What Makes a Better Antibody for a Winged Helix-Turn-Helix Domain

The target is a winged helix-turn-helix domain-containing protein. The antibody covers a mixed surface: a helix carrying R5, T8, S9, A12 and R13, the basic turn K14 and R15, a strand with L64 and T65, and loops holding W67, P68, E72 and R76. Greasy patches at A12, L64 and W67 lie among positive charges, with acidic E21, E25 and E72 nearby. No laboratory measurements stand behind this account; the structures and the binding outcomes are all computed.

Target sequence: MKQTRILTSHFARKRTITVREAIDEHRIMSLPRRILDLEDEGFRFERHRKTNKVTGQRYVQYELTHWPGPAETAARAA

HC (heavy chain) supplies most of the starting interface. L52, P102 and L103 cover the target's W67, while V55 and I57 meet its first helix. LC (light chain) works around the target's R13 and K14. Residues are numbered sequentially along each chain.

Starting antibody, the first parent sequence: VH: EVQLVESGGGLVQPGGSLRLSCAASGFNVRYFLMHWVRQAPGKGLEWVASILPQVDIISYADSVKGRFTISADTSKNTAYLQMNSLRAEDTAVYYCARQTDPLDPDPRIAYWGQGTLVTVSS VL: DIQMTQSPSSLSASVGDRVTITCRASQSIDNYLAWYQQKPGKAPKLLIYSASSLQSGVPSRFSGSRSGTDFTLTISSLQPEDFATYYCQQSHSDVPTFGQGTKVEIK

The two are predicted to dock like this:
Amino acid sequence: MKQTRILTSHFARKRTITVREAIDEHRIMSLPRRILDLEDEGFRFERHRKTNKVTGQRYVQYELTHWPGPAETAARAA
Amino acid sequence: EVQLVESGGGLVQPGGSLRLSCAASGFNVRYFLMHWVRQAPGKGLEWVASILPQVDIISYADSVKGRFTISADTSKNTAYLQMNSLRAEDTAVYYCARQTDPLDPDPRIAYWGQGTLVTVSS
Amino acid sequence: DIQMTQSPSSLSASVGDRVTITCRASQSIDNYLAWYQQKPGKAPKLLIYSASSLQSGVPSRFSGSRSGTDFTLTISSLQPEDFATYYCQQSHSDVPTFGQGTKVEIK
């Protein structure tokens, strides 16, 4: 299965992902590149720069803010 | 208001087939992750399958792969579970459930139907 | 698959008692943990999501907490309508799994 389809499935269940989670959960080694591929498909993301409170390591959390097409408007009709 | 109504359960012989329906109202099934979750008599809950119709994302539990097919007809606002090659261990109440909007920051399964009973017995 | 182990399997308690139910995940699931209440013949009802967030319409006597891979559902003062079976469920992995359930019986 294409890695962008794996990530689409992930985002159906969870709004966010980090590089560590992509490796650990999906064995996706180049999350930033796959996020660019999804953005080309019409997905949009916010990038949150964070620091692990225990280790001090900096990382980026990607947050999905938009699905391609009109789904967001219809889904919030209720 | 959000409502989910399952139907299509019944008694079937091993090796038989059955199709379950989940009629949805109060939301458009195309845009939500829909689940089938089953519960054998006196047992716990087991996730079976999920579909997000907008992007045709489908997943199955290993115990049902190759035998069950989840689908949706968005024009009827209905999800389906086609169950083939049924076994005694598939005997359960089958629930349809809806997950929150994928853009909701707190994913959760808050909406459940009342279930439909499938009995697989000789 | 991530295994969810609940304890106890059942308990008896009186109205007004403080009841705690625990659920242990076989690996880290962050805060992707929900608690459900189920009464005989009814669908599960979501009580707690994201380990500690209270679902809308659920009484404040229900609370959830996390310590590592151990999760706790607490009912601060048991009411007659709380007589039910309780399940935890993880949503960390793409295969959701449930605990085996805890039956709460009123003495």

1. What happens when HC L33, in CDR-H1, is shortened by the mutation L33V? The variant ranks far lower, so the parent sequence stays. L33 packs against the target's A12 and R13, whereas the model with V33 gives no dependable placement of the antibody. Valine is smaller, and may fill this greasy contact less well.

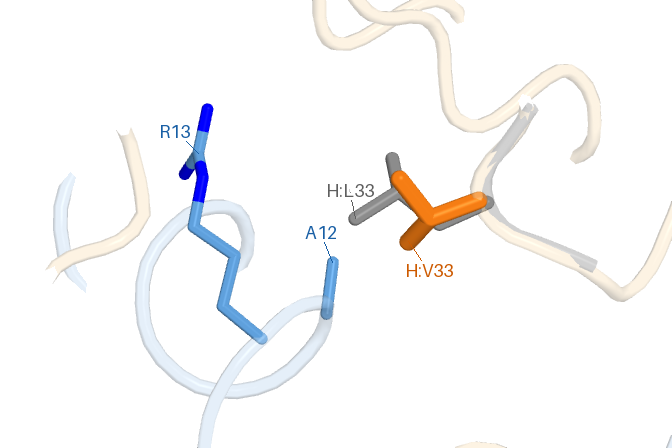
HC L33V, with the variant laid onto the parent's pose, near target A12 and R13; the old side chain is gray, the new one orange and the target's residues blue. These views use one predicted model apiece and draw its polar contacts as dashes; the text follows the consensus of the predictions, so the two can differ.

2. Can HC Y31, also in CDR-H1, be replaced by an aliphatic residue through Y31L? This is a poorer predicted binder, and the parent sequence is kept. Y31 makes only a slight contact with the target's P70, and L31 has no lasting contact at all. Losing the aromatic ring may matter here, though the original contact is small.

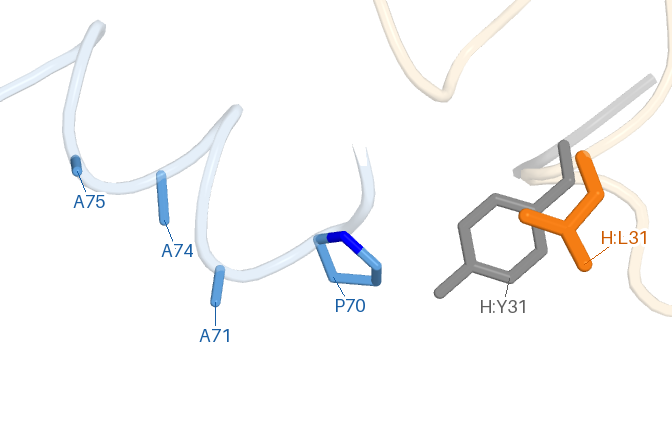
HC Y31L, with target P70, A71, A74 and A75.

3. What if the same residue keeps its ring but loses its hydroxyl, as in HC Y31F? Predicted affinity is essentially unchanged, and the parent sequence remains in place. The light touch on the target's P70 gives way to packing on its R76. The hydroxyl therefore seems dispensable, perhaps because the aromatic ring is the part that counts.

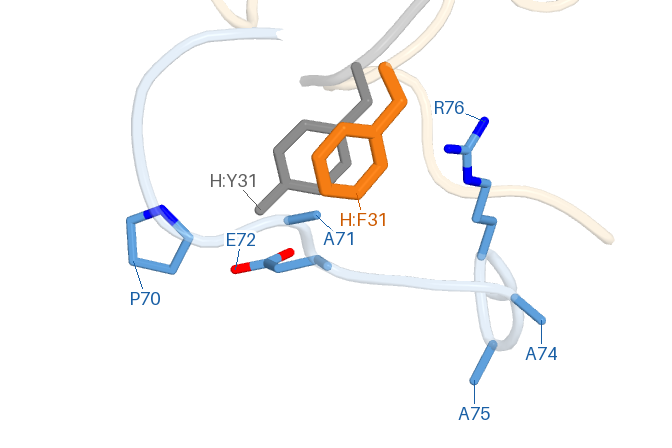
HC Y31F, with target P70, A71, E72, A74, A75 and R76.

4. How does LC D94, in CDR-L3, respond to losing its negative charge in D94Q? The variant ranks about level with the parent sequence, which is retained. D94 packs on the target's R13. Q94 hydrogen-bonds to S9, makes a backbone hydrogen bond to R13 and packs on H26. Those extra contacts bring no predicted gain, possibly because an acid beside a basic arginine is already favorable.

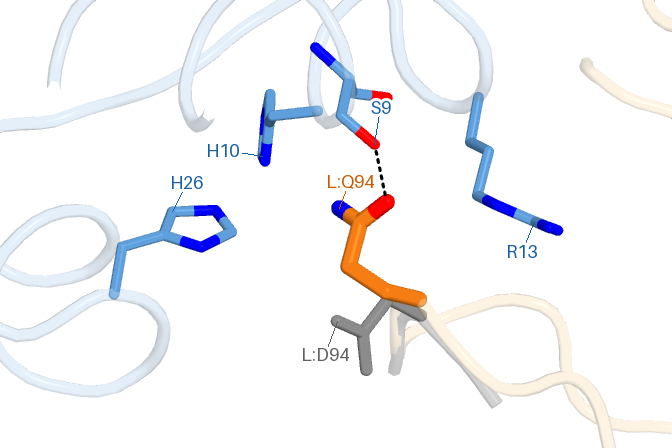
LC D94Q, with target S9, H10, R13 and H26.

5. Is there room for a large aromatic side chain at HC position 56, in CDR-H2, through D56W? The mutation is predicted to weaken binding and is not carried forward. Before and after, residue 56 makes a backbone hydrogen bond to the target's R5, so the listed contacts do not explain the drop. One possibility is that removing a negative charge near that arginine is unhelpful.

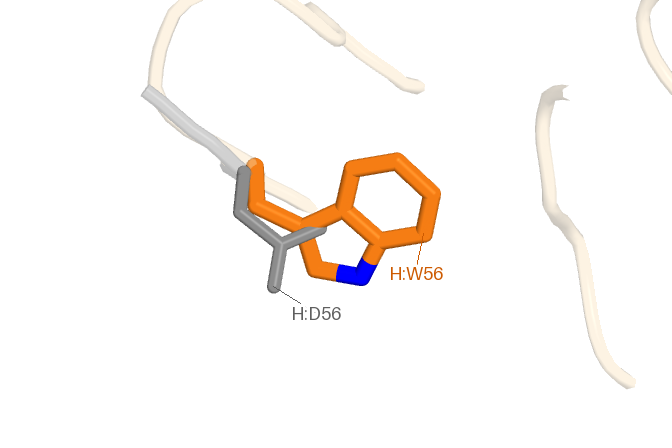
HC D56W, with no target residue close enough to be drawn.

6. Could a polar aromatic residue replace HC L103, in CDR-H3, by way of L103Y? It ranks far lower, leaving the parent sequence as it was. L103 packs on the target's L64, T65, H66 and W67, and its backbone hydrogen-bonds to R15. With Y103 the model cannot settle the complex with confidence. Tyrosine is larger and more polar, which may suit this greasy site poorly.

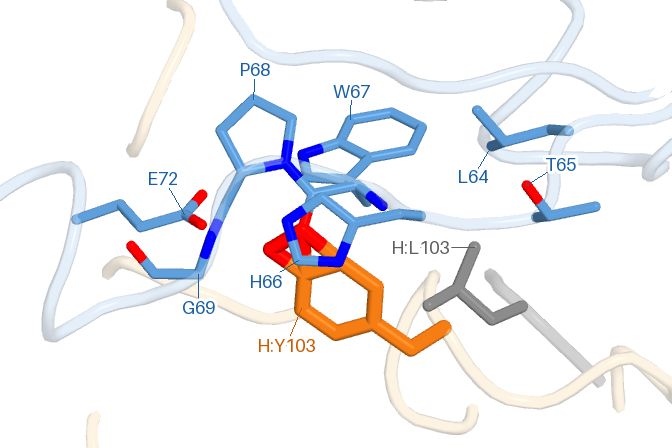
HC L103Y, with target L64, T65, H66, W67, P68, G69 and E72.

7. What does a negative charge do at HC position 107, late in CDR-H3, when P107D is introduced? The variant is predicted to bind more weakly, and the parent sequence holds its place. P107 only grazes the target's R13. D107 forms a salt bridge with the target's R33, but the antibody now sits in a different pose. The new charge pairing evidently does not make up for whatever the shift costs.

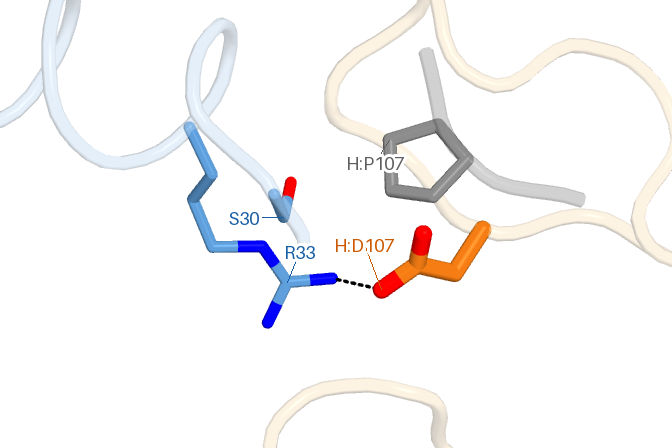
HC P107D, with the old antibody laid onto the new pose, near target S30 and R33.

8. Does an uncharged aromatic residue fare differently there, as P107Y? It is a much poorer predicted binder, and the mutation is dropped. The slight contact between P107 and the target's R13 is replaced by a model too uncertain to interpret. Tyrosine's bulk may be awkward, but the smaller D107 also ranked lower, so size alone is not a full account.

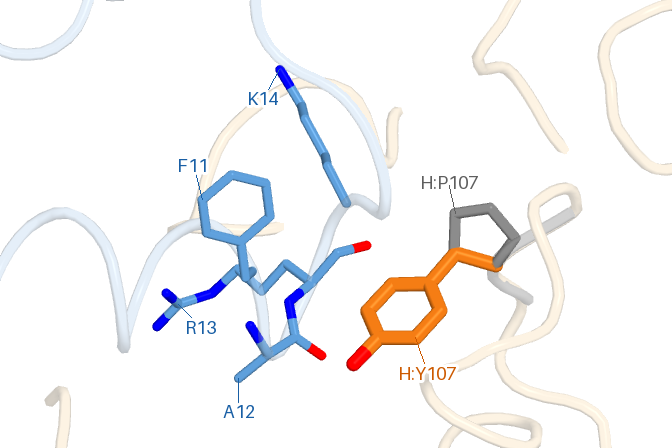
HC P107Y, with the variant laid onto the parent's pose, near target F11, A12, R13 and K14.

9. Can another CDR-H3 proline, HC P105, give way to a residue of similar size through P105V? Predicted affinity is far lower, and the parent sequence continues unchanged. P105 has just a minor contact with the target's R15, and the V105 model offers no reliable pose. So small a contact does not explain so large a drop.

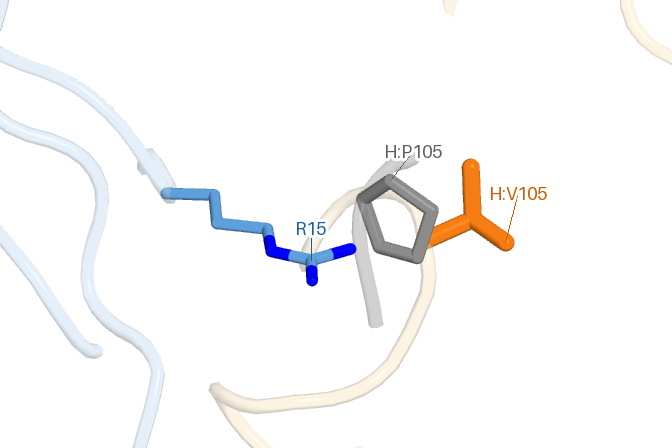
HC P105V, with target R15.

10. What if HC L103 becomes the largest aromatic residue, in L103W? The variant falls far below the parent sequence, which is kept. Leucine's packing on L64, T65, H66 and W67 of the target, and its backbone hydrogen bond to R15, have no trustworthy counterpart in the W103 model. Since Y103 met the same fate, the likeliest common reason is that a large ring fits this site badly.

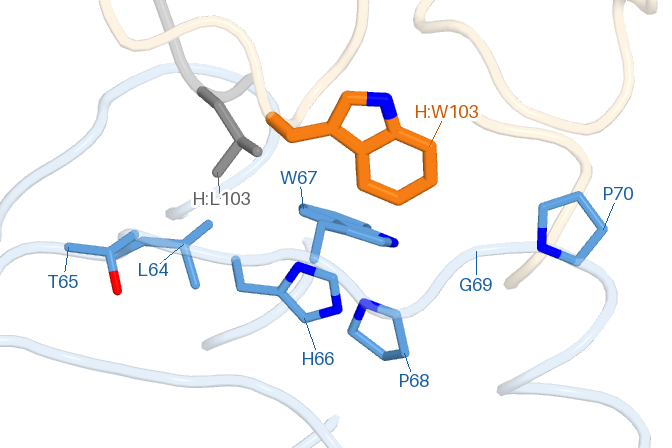
HC L103W, with target L64, T65, H66, W67, P68, G69 and P70.

11. Is the side chain of HC Q99, at the start of CDR-H3, needed at all, or can Q99G remove it? The mutation is predicted to weaken binding greatly, and the parent sequence stays. Q99 makes slight contact with the target's A12 and R13, and with G99 the predicted complex loses its definition. Glycine leaves no side chain to touch the target, though that small loss hardly accounts for the whole effect.

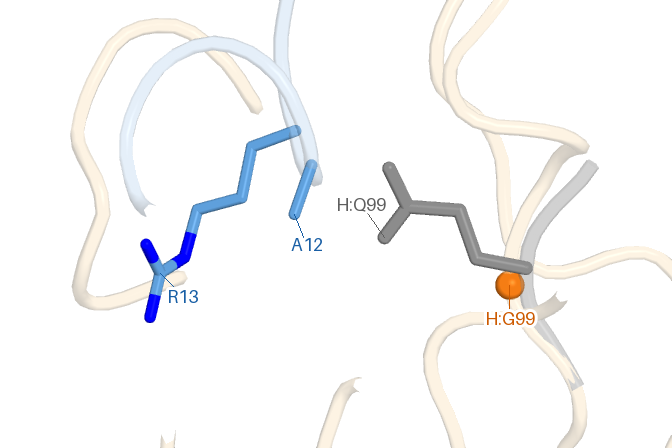
HC Q99G, with the variant laid onto the parent's pose, near target A12 and R13.

12. What does a long, positively charged side chain do at HC position 54, in CDR-H2, when Q54R is made? It ranks higher and becomes the new parent sequence. Q54's side chain hydrogen-bonds to the backbone of the target's P68; R54 gives that up and packs on W67 instead. A longer side chain beside a broad aromatic surface is a plausible source of the gain.

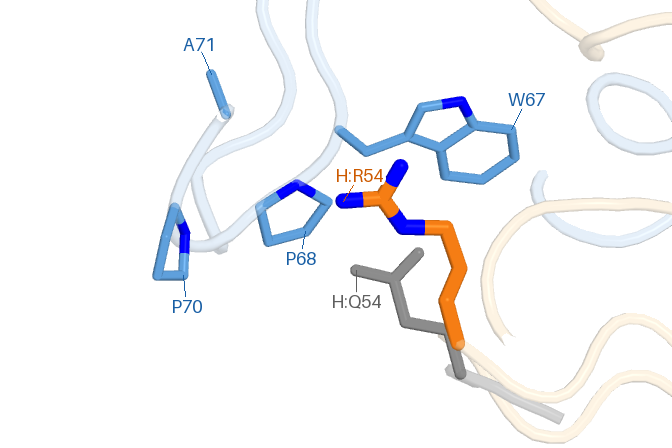
HC Q54R, with target W67, P68, P70 and A71.

13. With R54 in place, what follows from exchanging LC P96, in CDR-L3, for an aromatic residue through P96Y? The variant is predicted to bind more tightly, and it replaces the parent sequence. P96 has no lasting contact with the target, while Y96 packs on R13. Nearby, LC H92 also gains packing on the target's K14. The larger aromatic side chain probably helps by covering an arginine that proline leaves alone.

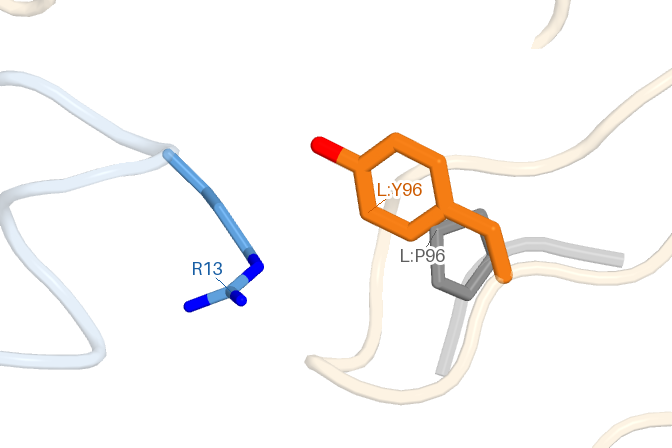
LC P96Y, with target R13.

14. Can HC P102, in CDR-H3, be swapped for a more flexible greasy residue by P102L? Predicted affinity is far lower, so the parent sequence, now carrying R54 and Y96, is retained. Both P102 and L102 pack on the target's A12 and W67. The contacts therefore give no explanation for the loss.

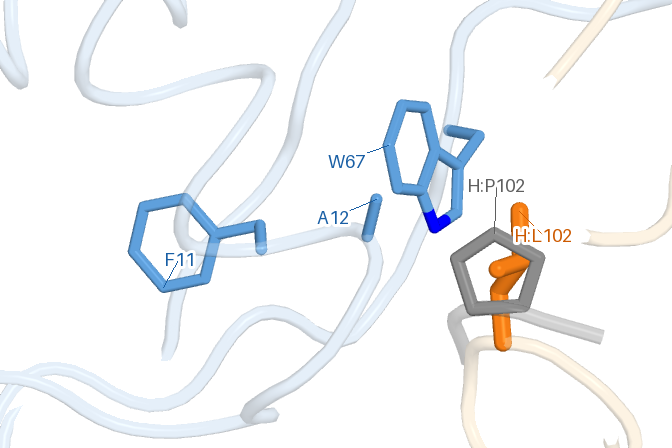
HC P102L, with target F11, A12 and W67.

15. Does LC Y32, in CDR-L1, need its aromatic ring, or will Y32Q serve? The two rank about equally, and the parent sequence is kept. Y32 packs on the target's K14, whereas Q32 only brushes R13 and K14. LC D30 gains a salt bridge with K14, and the backbone of LC S93 a hydrogen bond to R13. In exchange, LC H92 loses its hydrogen bonds to K14, and HC R54 its salt bridge with E72. These gains and losses may roughly cancel.

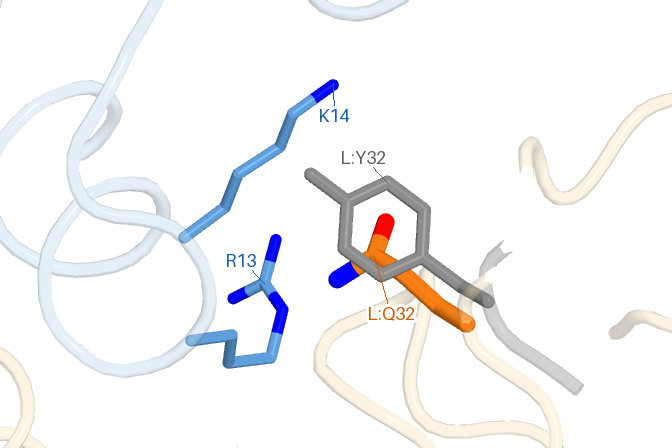
LC Y32Q, with target R13 and K14.

16. What does an added hydroxyl bring at HC position 32, in CDR-H1, through F32Y? There is no clear change in predicted binding, and the parent sequence stands. F32 lightly touches the target's A77; Y32 packs on E72 and hydrogen-bonds to it. Meanwhile HC R54 loses its salt bridge with E72 and gains a hydrogen bond to the backbone of P70. One polar contact with E72 seems to be traded for another.

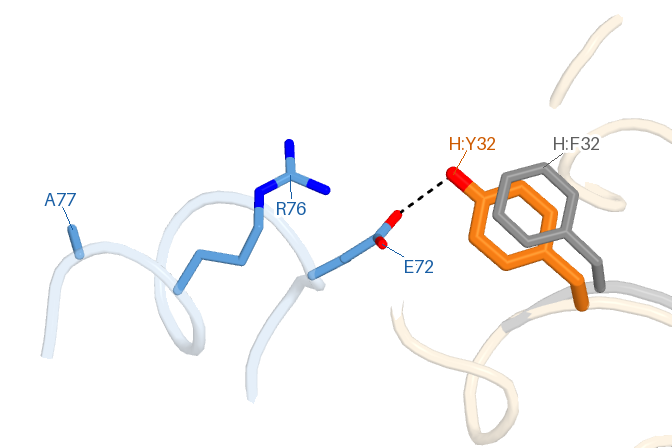
HC F32Y, with target E72, R76 and A77.

The best design overall is the parent sequence from step 13, with HC Q54R and LC P96Y. It ranks far higher than the starting antibody, although whether it truly binds is unknown.

Final antibody: VH: EVQLVESGGGLVQPGGSLRLSCAASGFNVRYFLMHWVRQAPGKGLEWVASILPRVDIISYADSVKGRFTISADTSKNTAYLQMNSLRAEDTAVYYCARQTDPLDPDPRIAYWGQGTLVTVSS VL: DIQMTQSPSSLSASVGDRVTITCRASQSIDNYLAWYQQKPGKAPKLLIYSASSLQSGVPSRFSGSRSGTDFTLTISSLQPEDFATYYCQQSHSDVYTFGQGTKVEIK

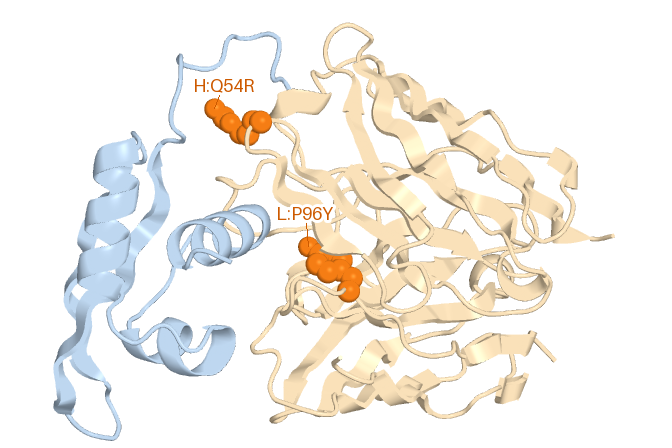
The whole final complex, with the target pale blue, the antibody pale orange and the side chains that differ from the start shown as orange spheres.

What, then, does this target want from a binder? The predictions favor a greasy, well-fitted HC core. Leucine suits position 103, against the target's L64 and W67, and the larger tyrosine and tryptophan are best avoided there. Leucine also suits position 33, where valine ranks far lower.

Around that core, the predictions favor side chains that use the target's charged and aromatic residues. Arginine at HC 54 packs on W67 and, in the final model, forms a salt bridge with E72. Tyrosine at LC 96 covers R13. Each of these mutations ranked higher when added alone to its parent. At HC 56, aspartate is preferred to tryptophan near R5, for reasons that remain unclear.

CDR-H3 calls for caution. Every replacement tried at Q99, P102, P105 and P107 ranked lower, even where direct contact was slight or unchanged, so these residues are best left alone. Other positions are more tolerant: HC 31 accepts tyrosine or phenylalanine but not leucine, HC 32 accepts either aromatic, LC 32 accepts tyrosine or glutamine, and LC 94 accepts aspartate or glutamine. More contacts on paper did not reliably mean a higher rank.